# Tuning a nanobody against a Haemophilus influenzae OsmC family protein

The starting design is a 117-residue nanobody (VHH) that sits against an OsmC family protein from Haemophilus influenzae, using all three CDRs and a little framework. The structures and binding effects described here are inferred by computation, and none has been observed experimentally.

Target sequence: MKLFTPNDSISLYSQVNFDNQSLQKSAVDYFAVSILGGILSSVKAHFAQQRADIVEMEGKIWLNLANPLTLLGVRGYSEQPVINDGKIKIFISSDLTDETFTQLTQNALRYCFIYNTITKAFPLNIEFEQVL

Starting nanobody: QVQLVESGGGLVQAGGSLRLSCAASGIISDFNFLAWYRQDPGKQRALVARINSDGYTVYDDSVKGRFTISRDNAKNTVHLQMNSLKPEDTAVYYCNAIRQIPYKKYWGQGTQVTVSS

This is the structural model for those sequences.
Amino acid sequence: MKLFTPNDSISLYSQVNFDNQSLQKSAVDYFAVSILGGILSSVKAHFAQQRADIVEMEGKIWLNLANPLTLLGVRGYSEQPVINDGKIKIFISSDLTDETFTQLTQNALRYCFIYNTITKAFPLNIEFEQVL
Amino acid sequence: QVQLVESGGGLVQAGGSLRLSCAASGIISDFNFLAWYRQDPGKQRALVARINSDGYTVYDDSVKGRFTISRDNAKNTVHLQMNSLKPEDTAVYYCNAIRQIPYKKYWGQGTQVTVSS
């Protein structure tokens, strides 16, 4: 299945994919990556605005799905599939006090379009860790 | 610090109704999510119903049409109206609140609901 954007196209795996080793991405995988990427971009922009240097940044995202067997077409499963909640872990290589780091990361979330939009639908627990 | 206190649990016959209430010591309009969870012995807590700050609700499929979550910001309470109760609804029910920024979860102490056949 192909999706077309104004500038590009994306091939989707038509079923929910729970295996990170798959070469094809499902729609849920792209959704998760978009959430994570939007948050990482907002954090990077906020640190830059506050003149706080970031050497490296990476993040991981987990989404907790309800009724995923319905999406797989398993006989006897008709309950509504939904994302119940999510968790994100973000590692930031920076040289800040714990207090300043906490203030900057929490303030970055206040101005993040993706974070503020998604958290109307389901809770999203974001944990930040400063690394050397 | 926010405290959540549940009330309204008890023993009821199958087909009956109960209304669970949760009083908060803080302002509930500050929370992004308010919810009711249930816990069966030896299992993790499971979402029963959730309401966001805009009034949008999510229900576990097993309770849709029978249970209704609501919030009263003026009285600083959240409720779970439980109709057409079944023996399988027997559990400890917990009130839950979530603030997103900073991320914080709050739990009540729980209230027992027992549905006899």
């Amino acid at each position: 299945m192909k999706l077309f954007t104004p500038n590009d196209s994306i091939s989707l795996y038509s079923q929910v994919n729970f295996d990170n080793q798959s070469l094809q991405k499902s729609a849920v995988d792209y959704f998760a990556v978009s959430i994570l990427g939007g948050i990482l971009s907002s954090v990077k922009a906020h640190f830059a605005q506050q003149r706080a240097d970031i050497v490296e940044m990476e993040g991981k995202i987990w989404l907790n799905l309800a009724n995923p067997l319905t999406l797989l077409g398993v006989r006897g499963y008709s309950e509504q599939p939904v994302i119940n909640d999510g968790k994100i872990k973000i590692f930031i290589s920076s040289d800040l006090t714990d207090e300043t780091f906490t203030q900057l990361t929490q303030n970055a979330l206040r101005y993040c379009f993706i974070y503020n939009t998604i958290t109307k639908a389901f809770p999203l627990n974001i944990e930040f860790e400063q690394v050397l | 610090q926010v405290q959540l206190v549940e009330s309204g649990g008890g023993l009821v016959q199958a087909g009956g109704s109960l209304r669970l209430s949760c009083a908060a010591s803080g302002i509930i309009s500050d929370f992004n999510f308010l919810a009711w969870y249930r816990q069966d012995p030896g299992k993790q807590r499971a979402l029963v119903a959730r309401i966001n700050s805009d009034g949008y609700t999510v229900y576990d499929d097993s309770v849709k049409g029978r249970f209704t979550i609501s919030r009263d910001n003026a009285k600083n309470t959240v409720h779970l109206q439980m109709n057409s109760l079944k023996p399988e609804d027997t559990a400890v029910y917990y009130c839950n609140a979530i603030r997103q920024i900073p991320y914080k979860k709050y739990w009540g102490q729980g209230t027992q609901v027992t549905v006899s056949s």

Numbering runs sequentially along each chain, not by an antibody scheme.

The binder's CDR1 residue Phe33 lies across the target's Thr119 to Pro123, where a helix ends in a loop. In CDR2, Asn52 hydrogen-bonds to the backbone of target Lys120, and Asp54 forms a salt bridge with that lysine. Binder Arg50 hydrogen-bonds to the backbone of target Asn84 and rests against target Pro123.

In CDR3, Ile98 also meets Pro123, while Gln100 touches target Thr119 and hydrogen-bonds to target Tyr115 and the Leu124 backbone. Binder Ile101 leans on the target's helical Leu109, Arg110 and Tyr115, and binder Tyr103 covers its strand residues Leu124 and Asn125. From the framework, Asp61 and Lys64 hydrogen-bond to target Gln80, with Asp61 close to the like-charged target Glu79.

## Contacts around the target's Lys120 and Pro123

Put simply, F33Y/Y103F is predicted to make this binder stick to the target less tightly than the starting design. One replacement adds a hydroxyl to the ring lying over target Thr119 to Pro123, and the other removes one from the ring over Leu124 and Asn125. The variant has no reliable modelled placement, so its new contacts are unknown and neither replacement can be singled out.

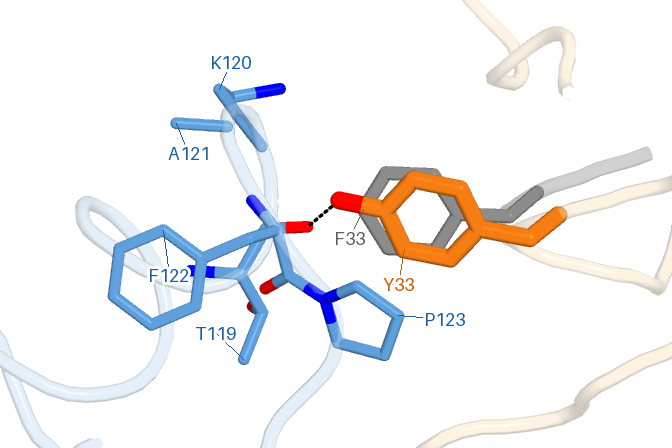
F33Y beside target Thr119 to Pro123, with the old side chain in gray, the new one in orange and target residues in blue. Each close-up shows one of several predicted models, with close polar atoms joined by dashes; a bond that most other predictions lack is treated as absent in the text.

In silico, the N52Q/Y103R variant's affinity falls far below that of the starting design. Glutamine lengthens the amide that reached the target's Lys120 backbone, and arginine puts a flexible charge where a ring covered Leu124 and Asn125. Either could spoil the fit, but the docking is too uncertain to say.

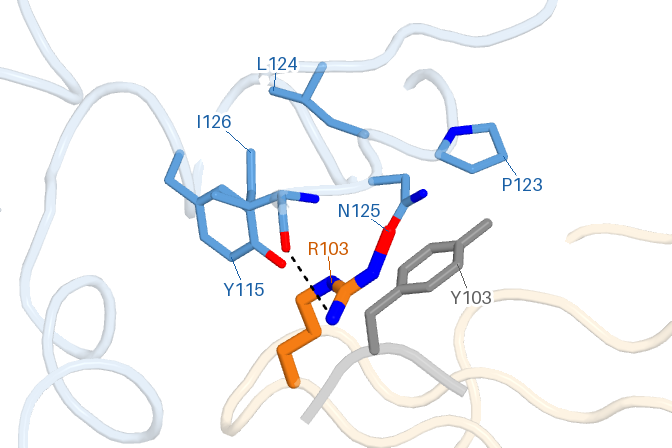
Y103R with target Tyr115 and Pro123 to Ile126.

Once Y103G is introduced, the nanobody is predicted to become a much weaker binder, with no dependable position on the target. This replacement comes alone, so position 103 evidently matters. Glycine removes the whole side chain from target Leu124 and Asn125, and may also loosen CDR3.

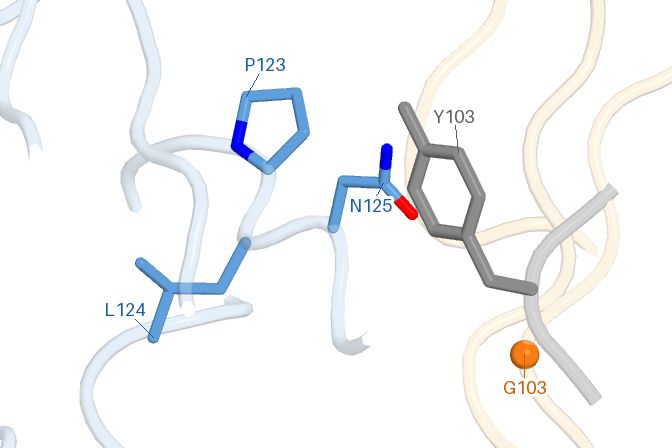
Y103G with target Pro123, Leu124 and Asn125.

Here's my read on N52I: probably no real difference in predicted affinity. Isoleucine gives up the hydrogen bond to the target's Lys120 backbone and only grazes Lys120 and Ala121. The binder shifts, losing Asp54's salt bridge and Phe33's contacts with target Thr119 and Lys120. In exchange, binder Arg50 engages target Asn84 more fully, and binder Tyr56 hydrogen-bonds to target Gln80. The changes seem to cancel, and the starting design remains the best design so far.

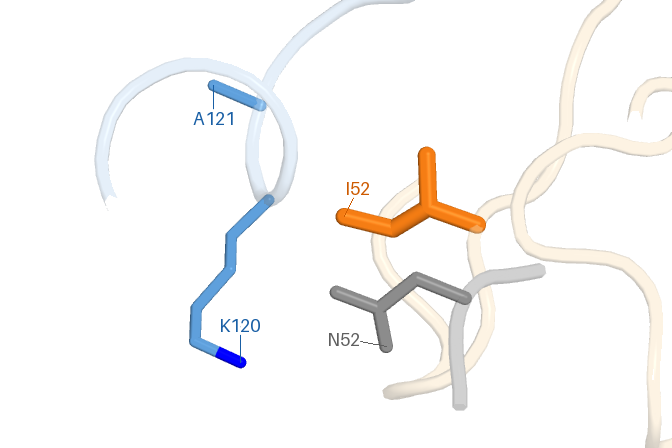
N52I with target Lys120 and Ala121.

Put simply, N52E/Y103H should, by the calculations, make the binder stick far less tightly. Glutamate cannot donate a hydrogen bond to the target's Lys120 backbone, and histidine offers Leu124 and Asn125 a smaller, more polar ring. Since N52I lost that bond at no net cost, I suspect the new charge or the altered ring, though no clear binding geometry emerges.

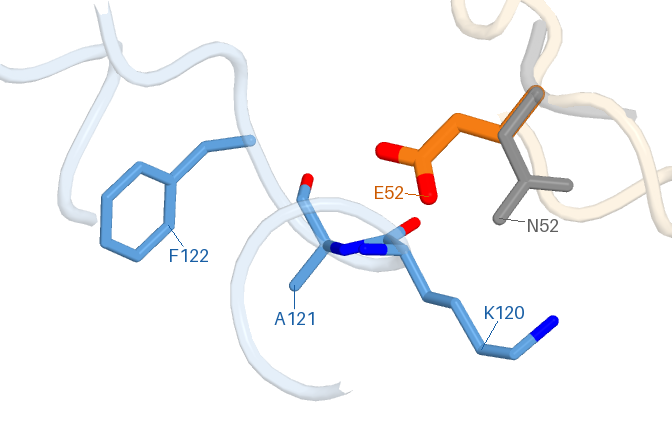
N52E laid onto the earlier design's pose, with target Lys120, Ala121 and Phe122.

In silico, the D54P variant's affinity declines relative to the best design so far, and its placement becomes uncertain. Proline removes the charge that paired with target Lys120 and constrains the CDR2 backbone. Both may contribute, as N52I showed that the salt bridge can go when other contacts compensate.

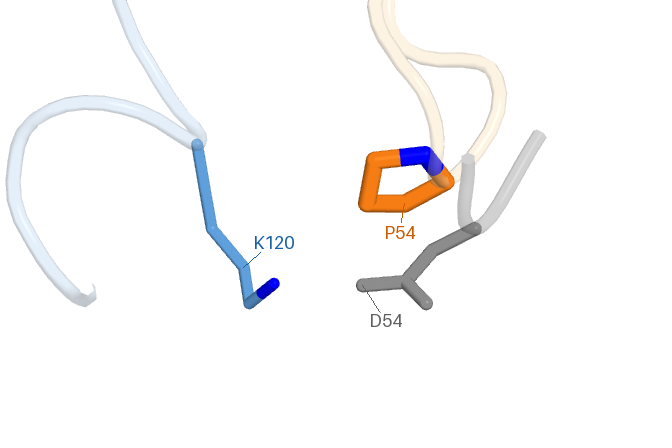
D54P with target Lys120.

Once F33L/Y103N is introduced, the modelled binder becomes much weaker. Both aromatic rings disappear, one from target Thr119 to Pro123 and one from Leu124 and Asn125. The new contacts cannot be read reliably, but leucine and asparagine plausibly cover too little surface.

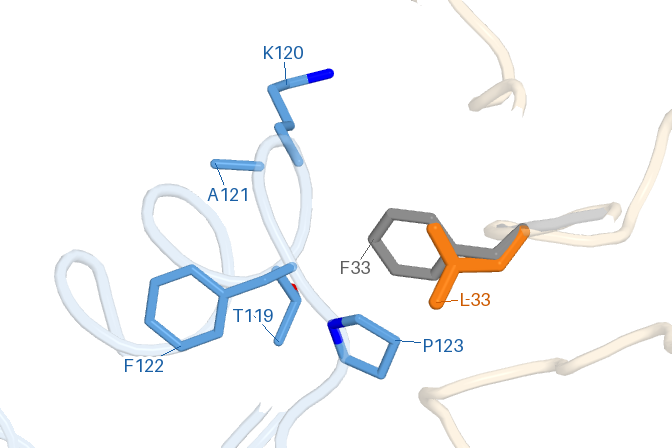
F33L laid onto the earlier design's pose, with target Thr119 to Pro123.

Here's my read on F33V: probably a large loss in predicted affinity. The variant finds no convincing seat on the target, and this time position 33 alone is responsible. Valine is still hydrophobic, but likely too short to span target Thr119 to Pro123 as phenylalanine does.

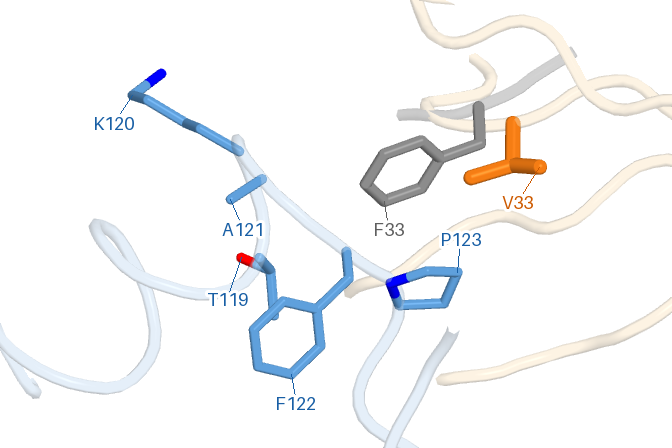
F33V with target Thr119 to Pro123.

Put simply, D54A/Y103F is expected to make the binder hold on less tightly. Alanine cannot pair with target Lys120, while phenylalanine keeps a ring for Leu124 and Asn125 but drops the hydroxyl. The binding mode is unresolved. Both variants containing Y103F lose ground, yet each carries another replacement, so the hydroxyl's value remains open.

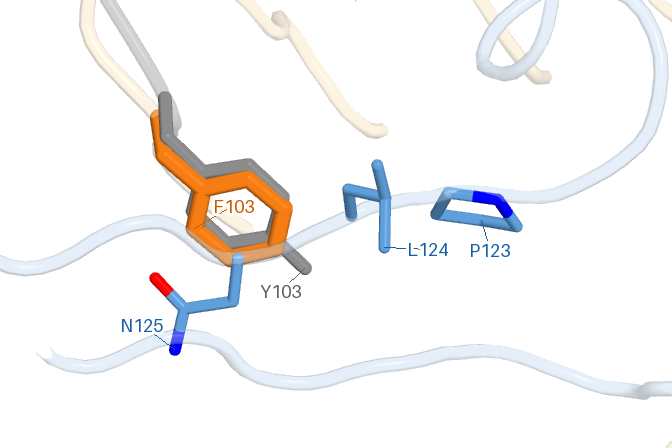
Y103F with target Pro123, Leu124 and Asn125.

In silico, the F33Y/R50L variant's affinity drops sharply, and it has no trustworthy docking. Leucine cannot reproduce Arg50's hydrogen bond to the target's Asn84 backbone, and tyrosine brings a hydroxyl toward the Thr119 to Pro123 patch. The drop exceeds that of F33Y/Y103F, which hints at a role for Arg50 without isolating it. The starting design is still the best design so far.

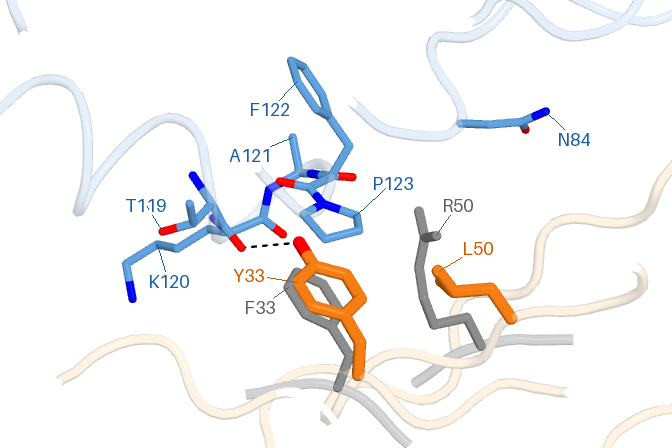
F33Y/R50L with target Asn84 and Thr119 to Pro123.

## CDR3 and its neighbours

Once Q100L is introduced, the nanobody is predicted to become a tighter binder. Glutamine hydrogen-bonded to target Tyr115 and the Leu124 backbone, whereas leucine keeps only the contact with Thr119. Binder Phe33 also loses touch with target Lys120. The contacts alone don't explain the gain, though a nonpolar side chain may be cheaper to bury here than an amide that must shed water. Q100L is carried forward as the best design so far.

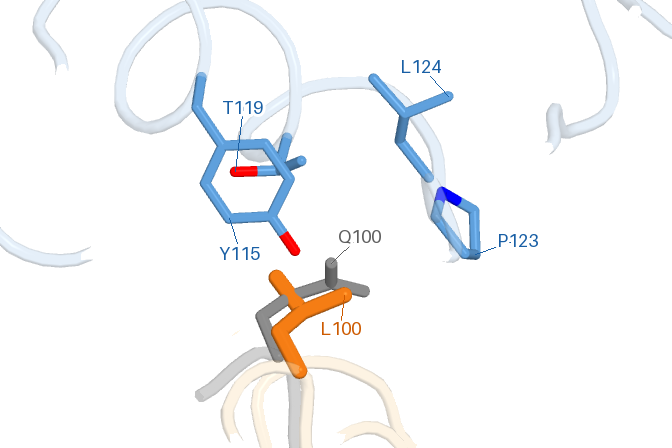
Q100L with target Tyr115, Thr119, Pro123 and Leu124.

Here's my read on Y103W: probably a gain in predicted affinity over the Q100L design. Tryptophan keeps tyrosine's contacts with target Leu124 and Asn125 and extends to Pro123. A broad ring seems to suit this surface, consistent with the losses in every variant that put a smaller or nonaromatic residue here. Q100L/Y103W is now the best design so far.

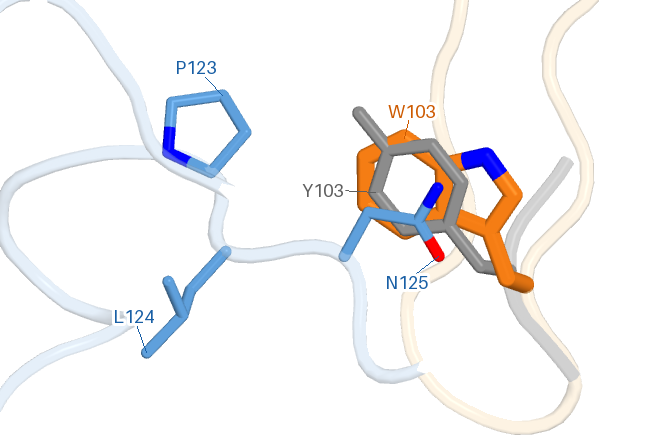
Y103W with target Pro123, Leu124 and Asn125.

Put simply, R50K/I98T is computed to make the binder stick much less tightly than Q100L/Y103W. Both original side chains touch target Pro123. Lysine keeps the charge but lacks arginine's reach and flat hydrogen-bonding group, while threonine is smaller and more polar than isoleucine. With no settled geometry, I can't divide the cost between them.

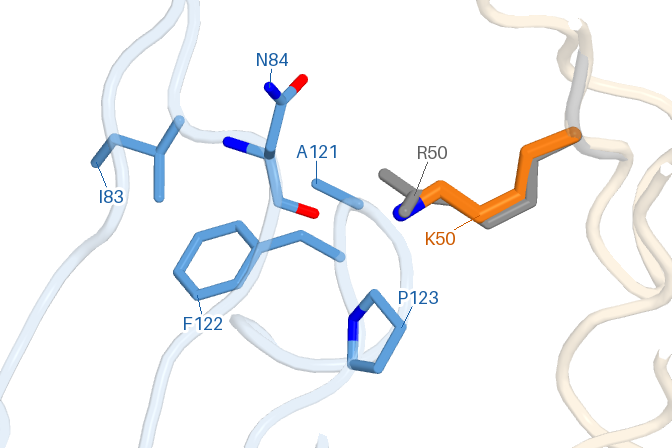
R50K laid onto the earlier design's pose, with target Ile83, Asn84 and Ala121 to Pro123.

In silico, the F31M variant's affinity is on par with the best design so far. Neither phenylalanine nor methionine makes lasting target contact from this CDR1 position, which probably explains the indifference. The replacement is not kept.

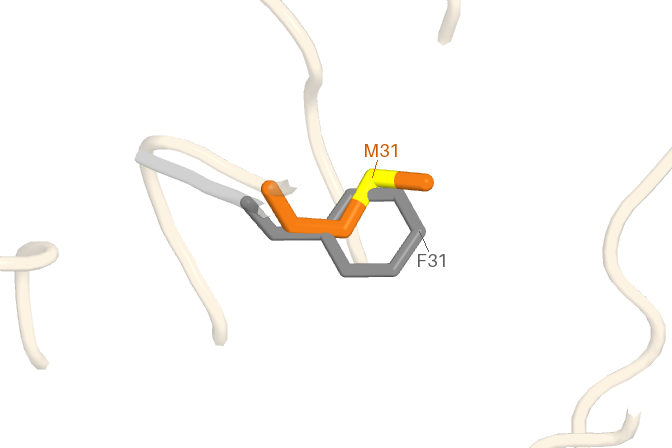
F31M, with no target residue near enough to be drawn.

Once I98E is introduced, the binder is expected to become far weaker, and its position is poorly defined. Isoleucine supplied a nonpolar contact with target Pro123. Glutamate would bring a charge against a proline ring that offers it no partner. The earlier loss with R50K/I98T also fits a preference for hydrophobicity at 98.

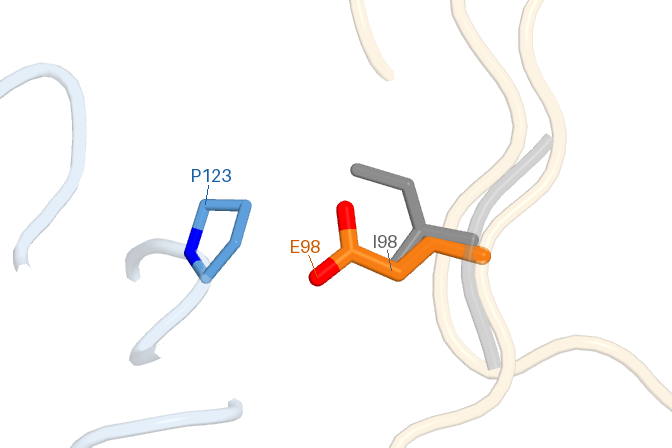
I98E with target Pro123.

## The flanks of the interface

Here's my read on I101T/P102V: probably a steep loss in predicted affinity. In the best design so far, binder Ile101 nestles against target Gln106, Leu109, Arg110 and Tyr115, while binder Pro102 just brushes Gln106. Threonine reduces the nonpolar surface, and removing proline may relax the loop. The variant cannot be placed reliably, so either explanation is possible.

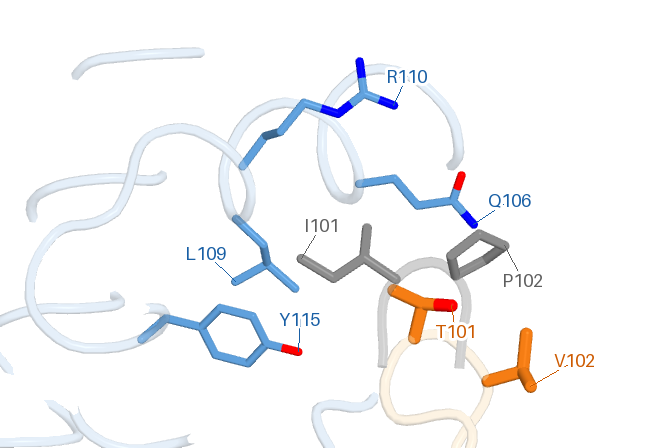
I101T/P102V with target Gln106, Leu109, Arg110 and Tyr115.

Put simply, V58R/K105E is predicted to make the binder stick more tightly than Q100L/Y103W. In CDR2, Val58 made no persistent target contact. Arginine reaches a target strand, lying against Val82 and Asn84 and hydrogen-bonding to Asn84 and the Ile83 backbone. Binder position 105, in CDR3, has no stable target contact as either lysine or glutamate. Arg58 is the likelier source of the gain, but it is never tried alone, and both replacements are kept.

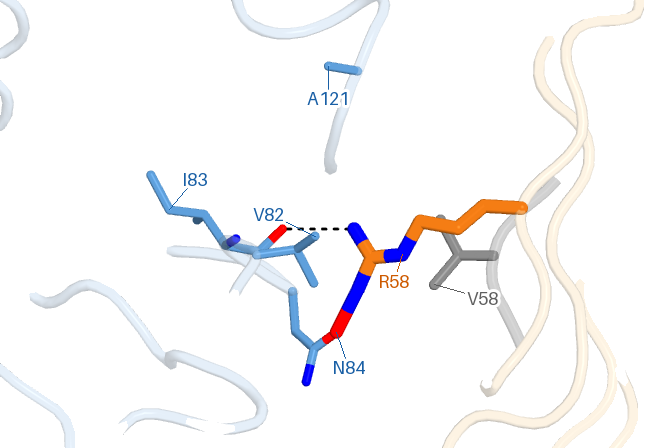
V58R with target Val82, Ile83, Asn84 and Ala121.

## What this target wants from a binder

The best design overall is V58R/Q100L/Y103W/K105E. Its predicted binding is far better than the starting design's, with moderate confidence in the modelled interface.

Final nanobody: QVQLVESGGGLVQAGGSLRLSCAASGIISDFNFLAWYRQDPGKQRALVARINSDGYTRYDDSVKGRFTISRDNAKNTVHLQMNSLKPEDTAVYYCNAIRLIPWKEYWGQGTQVTVSS

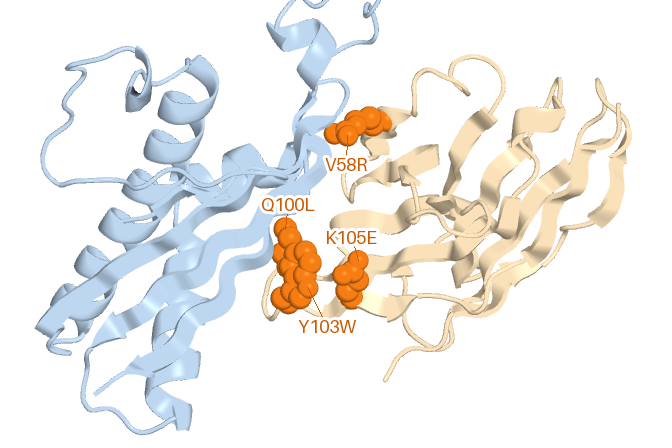
The whole final complex, with the target in pale blue, the binder in pale orange and the side chains that differ from the start as orange spheres.

The predictions favor broad, largely nonpolar coverage of the target's Thr119 to Asn125, centred on Pro123. On the binder, that means phenylalanine at 33, isoleucine at 98, leucine at 100 and a large aromatic at 103, where tryptophan does best. Ile101 extends the coverage to the target's helices, although its importance is tested only together with Pro102.

Around that core, the models favor polar contacts from CDR2: Asp54 paired with target Lys120, and Arg50 and Arg58 hydrogen-bonding to the Ile83 and Asn84 stretch. The evidence for both arginines comes from paired replacements. Binder position 52 tolerates isoleucine with a shift in pose, and position 31 tolerates methionine.

The predictions argue against shrinking binder side chains 33 or 103, putting a negative charge at 98, or placing proline at 54. They also warn against keeping a residue just for its hydrogen bonds, since leucine at 100 is predicted to outperform the better-connected glutamine.